Q: What surface of the pyocin activator protein PrtN, from Snodgrassella alvi, does this antibody Fv cover?

Target: MKKYDYKPAIPLNVVIEDWFPDLTFATAKKKAAKQQLPFPVFKIRPSNKAPYMVRILDLANTLKRTSDVAVEDWTSMHI

Starting design: VH: EVQLVQSGAEVKKPGESLKISCKGSGRTSKFDGIGWVRQMPGKGLEWMGIISPSSSRTRYSPSFQGQVTISADKSITTAYLQWSSLKASDTAMYYCARLGLVKILDYWGQGTLVTVSS VL: DIVMTQTPLSSPVTLGQPASISCRSSQSLEMVPGFDLLSWLQQRPGQPPRLLIYDVSNRFSGVPDRFSGSGAGTDFTLKISRVEAEDVGVYYCMQNLPLPLTFGGGTKVEIK

This is the structural model for those sequences.
Amino acid sequence: MKKYDYKPAIPLNVVIEDWFPDLTFATAKKKAAKQQLPFPVFKIRPSNKAPYMVRILDLANTLKRTSDVAVEDWTSMHI
Amino acid sequence: EVQLVQSGAEVKKPGESLKISCKGSGRTSKFDGIGWVRQMPGKGLEWMGIISPSSSRTRYSPSFQGQVTISADKSITTAYLQWSSLKASDTAMYYCARLGLVKILDYWGQGTLVTVSS
Amino acid sequence: DIVMTQTPLSSPVTLGQPASISCRSSQSLEMVPGFDLLSWLQQRPGQPPRLLIYDVSNRFSGVPDRFSGSGAGTDFTLKISRVEAEDVGVYYCMQNLPLPLTFGGGTKVEIK
Repeated sequence: MKKYDYKPAIPLNVVIEDWFPDLTFATAKKKAAKQQLPFPVFKIRPSNKAPYMVRILDLANTLKRTSDVAVEDWTSMHI
Repeated sequence: EVQLVQSGAEVKKPGESLKISCKGSGRTSKFDGIGWVRQMPGKGLEWMGIISPSSSRTRYSPSFQGQVTISADKSITTAYLQWSSLKASDTAMYYCARLGLVKILDYWGQGTLVTVSS
Repeated sequence: DIVMTQTPLSSPVTLGQPASISCRSSQSLEMVPGFDLLSWLQQRPGQPPRLLIYDVSNRFSGVPDRFSGSGAGTDFTLKISRVEAEDVGVYYCMQNLPLPLTFGGGTKVEIK
């Protein structure tokens, strides 16, 4: 993806800014530490200071699943 | 059924202020945004910006940054589009639409016609 | 900004005949192989737009199966297999990959 310079993984803060406007980065970091995000995260090195990273393939799979679920939930729920 | 209901048509003069609304009925999901789209008479669609109702964070199209204000009330059910000083070139139909996580505009309001003439 | 270019501008068709609408983007809309972020909207006369197709080929709820979408990368197509009277209107492609969201210029489908 050209926006991310075709990198295979990007920092969590970029993911949240671009795709998850309802989350602050502070909240996303807390969820990452508890494995409560809807996509996998990792750190390049074992350090509390190392940033969380997200593989683009994992993000895409999450977005594709979430898009289908949101459309289906809305249509079937009559909310 | 979830519907977006917009405020009624407006006839204004240049220089006047205006705030139009978009009220959602039904449940909002935590990933739902509200986007605003302009359609000038006889023309296509232009995305103006988005607000996430839960966080109140906004993103503007560069073409509309500084030209309008997008806001929402605390209830997450109503979004607003606002001008401080209307121009004749603001004459258009304005739609609101739901914007899901992948930025899909799935459900649209009926539109608000804004006419600005001296 | 990603520029979306639609052809044709106008598509007069005979009832029951197919219609085909092309959309080209100035940049690839592929996030990963097999996942391109392209939607199709329909605007009937005097009505707001409505979603027809998302993610290139997925029909939105309530959309008849005579509507189909295809394509990848920068080239996308909406097809109506047999045009009906209620299909008259303007069709827009939209990319939903980066902000700002951008639309094609529209294709008017009308009965001749």

A: It covers a mostly helical surface, with a hydrophobic patch around W19, A60 and L63, a loop bearing P21 and D22, and a stretch from S67 to T75. Binder residues are marked HC or LC for heavy or light chain and numbered sequentially along each chain; unmarked residues are the target's. None of these binders has been made or tested, so structures and outcomes alike are predictions.

Q: What happens with LC Y54W and LC F60R together?

A: Predicted binding is about the same, so the starting design stays. Both original rings rest against V71, and neither replacement keeps a steady hold on the target. Elsewhere, HC S54 loses its hydrogen bond to D22 and LC P98 meets K3. The V71 contacts appear dispensable.

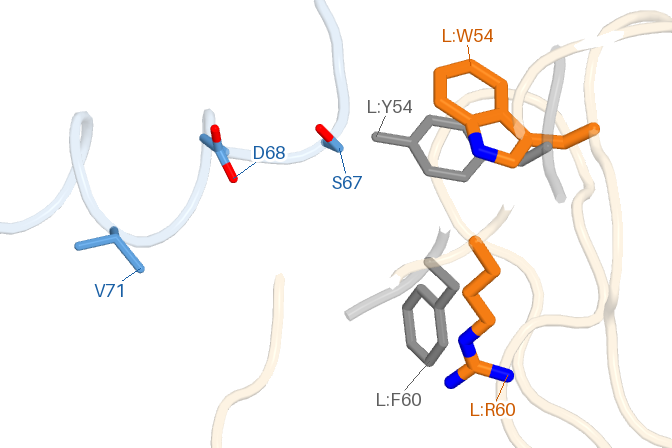
LC Y54W and LC F60R with S67, D68 and V71, showing old side chains in gray, new ones in orange and target residues in blue. Only one of the repeated predictions is pictured each time, with dashes for its possible hydrogen bonds; the text goes by what most predictions agree on, which may be fewer bonds.

Q: What about HC S52V?

A: It is predicted to bind worse than the start and is dropped. HC S52, in CDR-H2, lies against P21 and D22 and hydrogen-bonds to D22. Valine is branched and cannot donate that bond, which may be the cause, but the variant's pose is too uncertain to tell.

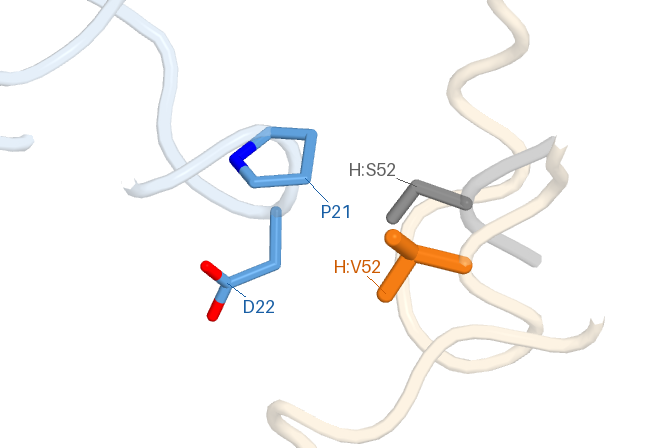
HC S52V with P21 and D22.

Q: And LC P98Q?

A: This mutation is predicted to boost binding, giving the best design so far. The CDR-L3 proline has no consistent target contact, and the glutamine only brushes K3. So light a touch does not explain the gain.

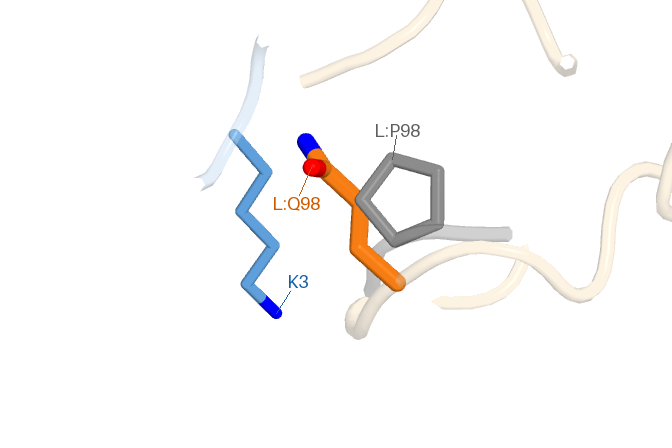
LC P98Q with K3.

Q: On that background, how does HC R57H fare?

A: Predicted binding is weaker, so arginine stays. HC R57 forms a salt bridge with E17 and a hydrogen bond to the L23 backbone, whereas histidine merely grazes P21. HC I50 gains contact with P21, but HC S52 and HC S55 lose contacts with that loop. Histidine, shorter and mostly uncharged, probably cannot span the same partners.

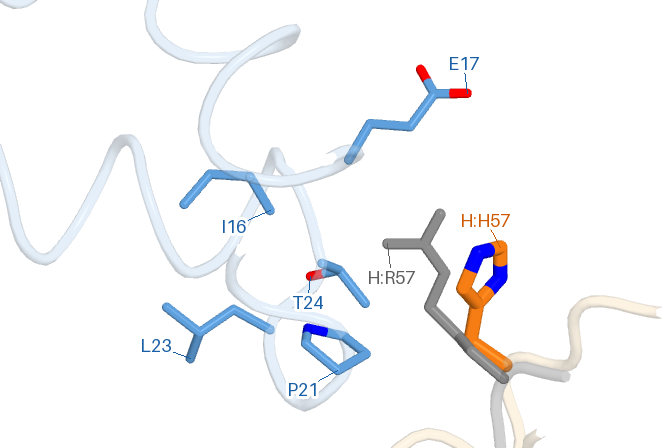
HC R57H with E17, P21 and L23.

Q: What does HC S54G do?

A: It is expected to help, and it joins LC P98Q in the best design so far. The serine only skims D22 at this stage, while glycine hydrogen-bonds to it through the backbone. HC R27 also gains a salt bridge with E72. Glycine's flexibility may let CDR-H2 settle against the target loop.

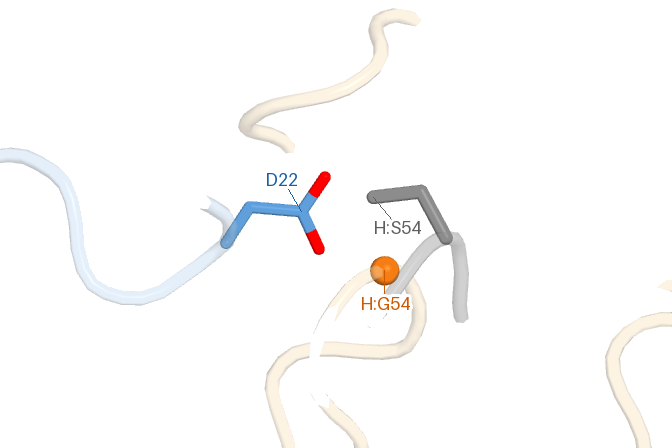
HC S54G with D22.

Q: How about HC F31W with LC Y54Q?

A: The pair is predicted to diminish binding and is not kept. HC F31 lightly touches D22, while the tryptophan lies against F20 and L23. LC Y54 leans on S67, and the glutamine hydrogen-bonds to it instead. Elsewhere, HC K30 comes near the similarly charged K31, and HC R27 loses its bridge to E72. Those electrostatic costs may outweigh the new contacts, though neither mutation can be singled out.

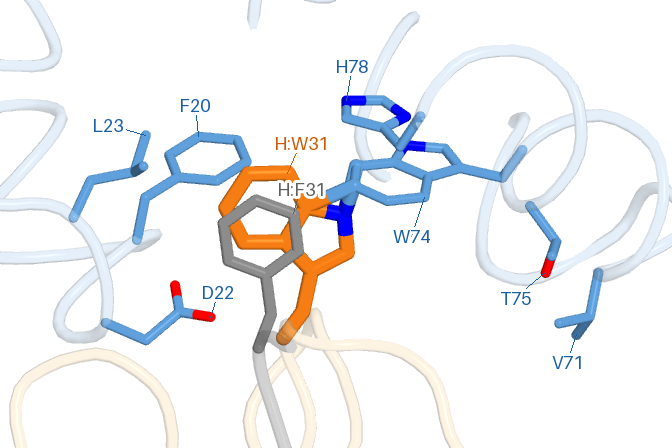
HC F31W with F20, D22 and L23.

Q: And HC S52N with LC D55K?

A: Predicted binding is stronger, and both mutations enter the best design so far. In CDR-L2, LC D55 hydrogen-bonds to S67; lysine keeps that bond, rests against S67 and adds a salt bridge with D68. HC N52 retains the serine's contacts with P21 and D22 and makes a hydrogen bond to D22, which the serine lacks in this background. HC R27 and HC R57 lose their salt bridges. This variant alone cannot divide the credit.

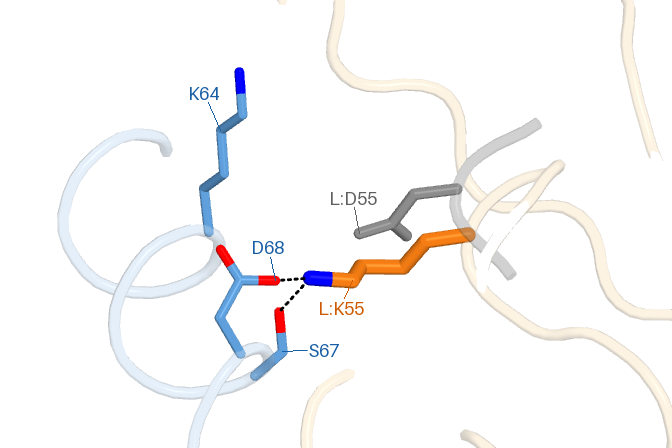
LC D55K with K64, S67 and D68.

Q: What if LC K55D restores the aspartate while HC N52 remains?

A: That variant is predicted to bind far worse, so lysine stays. The hydrogen bond to S67 survives, but the salt bridge gives way to two neighboring negative charges, LC D55 and D68. Some CDR-H2 contacts also disappear. This isolates the lysine's value and suggests that pairing with D68 drives the preceding gain; HC S52N has no demonstrated benefit of its own.

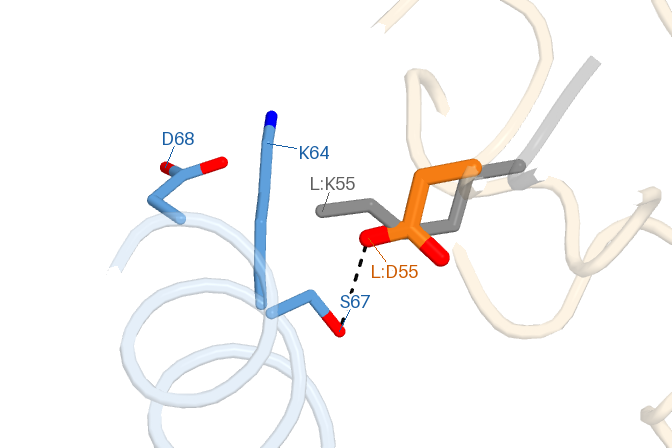
LC K55D with K64, S67 and D68.

Q: What comes of HC V102L with LC L97T?

A: Together they are expected to hurt, and neither is carried forward. In CDR-H3, leucine meets L63 and S67 just as valine does. In CDR-L3, LC L97 sits against M1, whereas threonine only skirts M1, K3 and W19. Lost hydrophobic contact is a plausible cause, but the extra bulk of HC L102 could also matter.

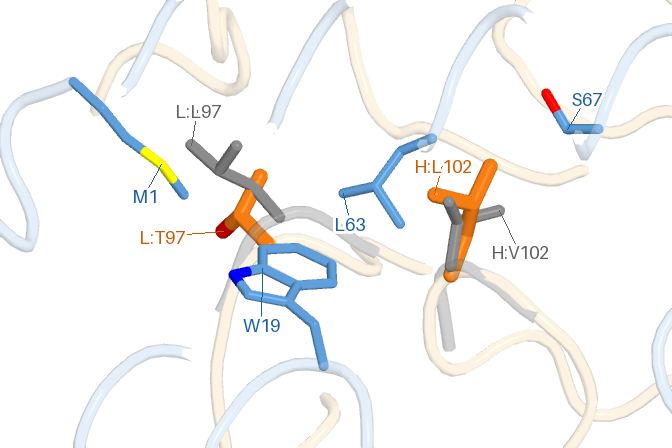
HC V102L and LC L97T with M1, W19, L63 and S67.

Q: How does LC L37V compare with the best design so far?

A: Predicted binding is much weaker, and leucine is retained. LC L37, in CDR-L1, presses against W19, while valine makes no lasting target contact. Both are hydrophobic, so the likely issue is reach: valine is one carbon shorter.

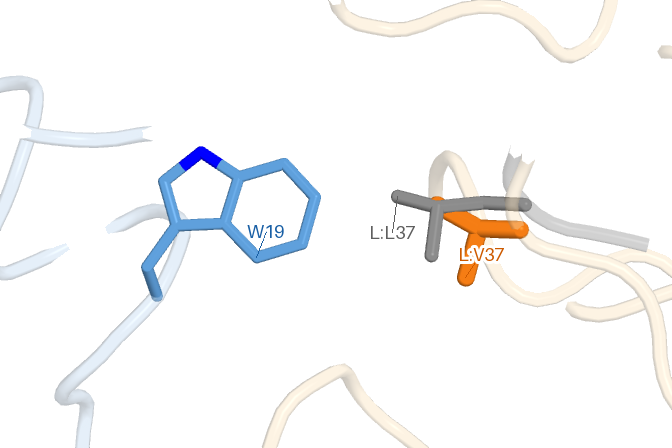
LC L37V with W19.

Q: And LC N96Y?

A: It is predicted to diminish binding sharply and is set aside. LC N96, in CDR-L3, just reaches W19. With tyrosine, the complex cannot be modelled reliably. A large ring may not fit there, but there are no dependable contacts to confirm that.

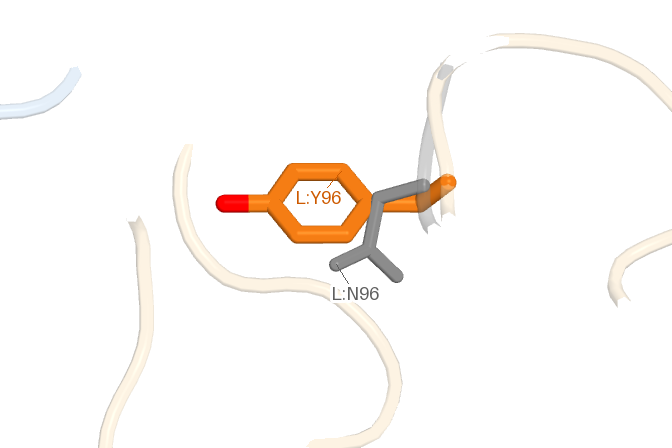
LC N96Y, with the variant laid onto the earlier design's pose and no target residue close enough to be drawn.

Q: What is the effect of HC G54V?

A: The variant is predicted to bind worse, so glycine remains. HC G54 now lightly touches D22 and T24, and valine grazes only D22. Next door, HC S55 loses its backbone hydrogen bond with D22 and its contact with T24. With glycine favored over both serine and valine, this turn seems to fit best without a side chain.

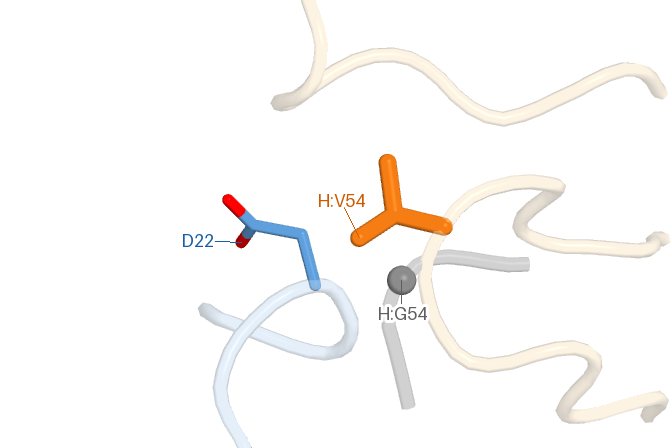
HC G54V with D22.

Q: What about HC S55R together with LC F35W?

A: Predicted binding is far weaker, and both are discarded. HC S55 nestles against D22 and T24 and hydrogen-bonds to the backbones of P21 and D22, while LC F35 lies across A60, L63 and K64. Both replacements are larger and could crowd these sites, but the variant has no trustworthy pose, and the pair does not show which is responsible.

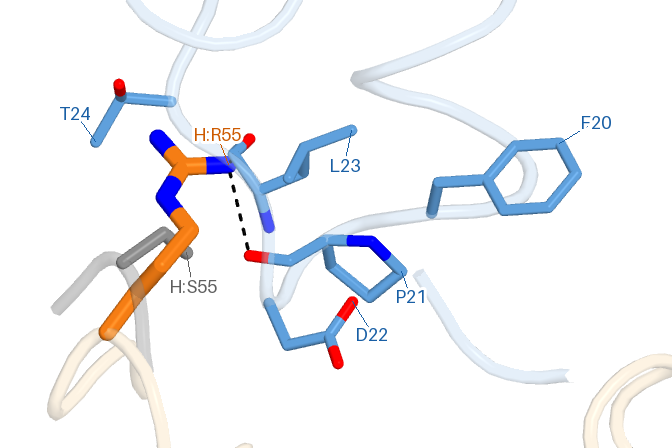
HC S55R with the target loop from F20 to T24.

Q: How does LC V32E do?

A: It is expected to hurt, so valine stays. LC V32 contacts L57 and A60, and glutamate keeps only A60. A charged group probably suits this nonpolar spot poorly, and a new salt bridge between HC R27 and D73 apparently does not compensate.

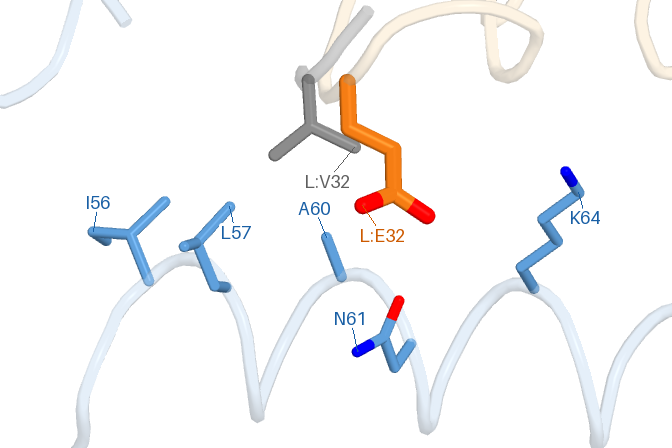
LC V32E with L57 and A60.

Q: And HC S29E?

A: Predicted binding is essentially unchanged, and the best design so far stands. Neither serine nor glutamate at this CDR-H1 position engages the target consistently, which may be why the added charge matters little.

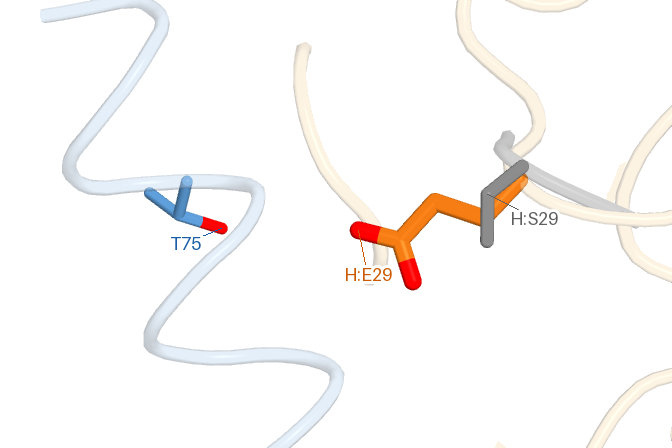
HC S29E with T75.

Q: What does LC F35W do alone?

A: It is predicted to bind much worse and is not adopted. Tryptophan keeps the phenylalanine's contacts with L63 and K64 but loses A60. LC V32 also parts from L57, LC K55 no longer rests against S67, and HC R57 loses contact with E17. The larger ring seems to unsettle the surrounding fit. It could account for the earlier pair's result, leaving the effect of HC S55R unknown.

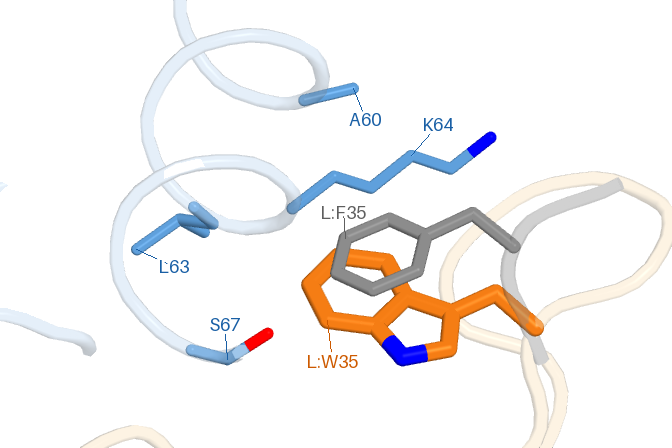
LC F35W with A60, L63, K64 and S67.

Q: Which design is best overall?

A: It carries HC S52N, HC S54G, LC D55K and LC P98Q. It is predicted to bind far better than the start, with moderate confidence in the modelled interface.

Its sequence: VH: EVQLVQSGAEVKKPGESLKISCKGSGRTSKFDGIGWVRQMPGKGLEWMGIINPGSSRTRYSPSFQGQVTISADKSITTAYLQWSSLKASDTAMYYCARLGLVKILDYWGQGTLVTVSS VL: DIVMTQTPLSSPVTLGQPASISCRSSQSLEMVPGFDLLSWLQQRPGQPPRLLIYKVSNRFSGVPDRFSGSGAGTDFTLKISRVEAEDVGVYYCMQNLQLPLTFGGGTKVEIK

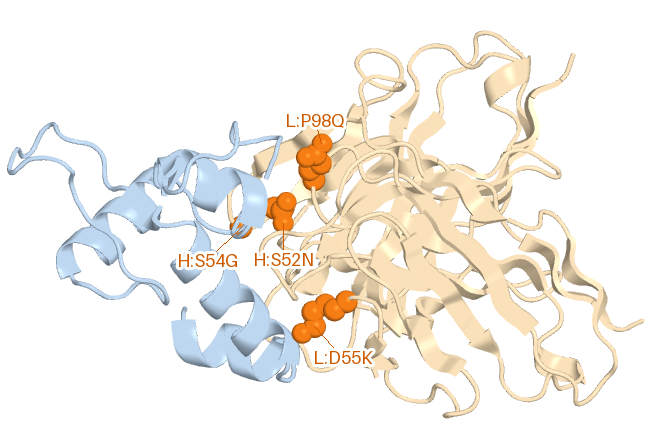
The whole final complex, with the target in pale blue, the binder in pale orange and side chains that differ from the start as orange spheres.

Q: So what does this target want from a binder?

A: On the hydrophobic patch, the predictions favor closely sized nonpolar side chains: LC L37 against W19, LC F35 across A60, L63 and K64, and LC V32 against L57 and A60. LC M31, LC L97, HC L101 and HC V102 add further nonpolar contacts, though none is varied alone. Opposite D68, they favor a positive charge, supplied by LC K55.

At the P21 and D22 loop, they favor the flexible HC G54 and the long HC R57, with small polar residues, HC N52 and HC S55, providing hydrogen bonds. LC Q98 is preferred to proline near K3, for unclear reasons.

The predictions weigh most heavily against an acid facing D68, shortening LC L37, and putting bulkier rings in place of LC F35 or LC N96. They also disfavor glutamate in place of LC V32, histidine in place of HC R57, and valine at HC positions 52 or 54.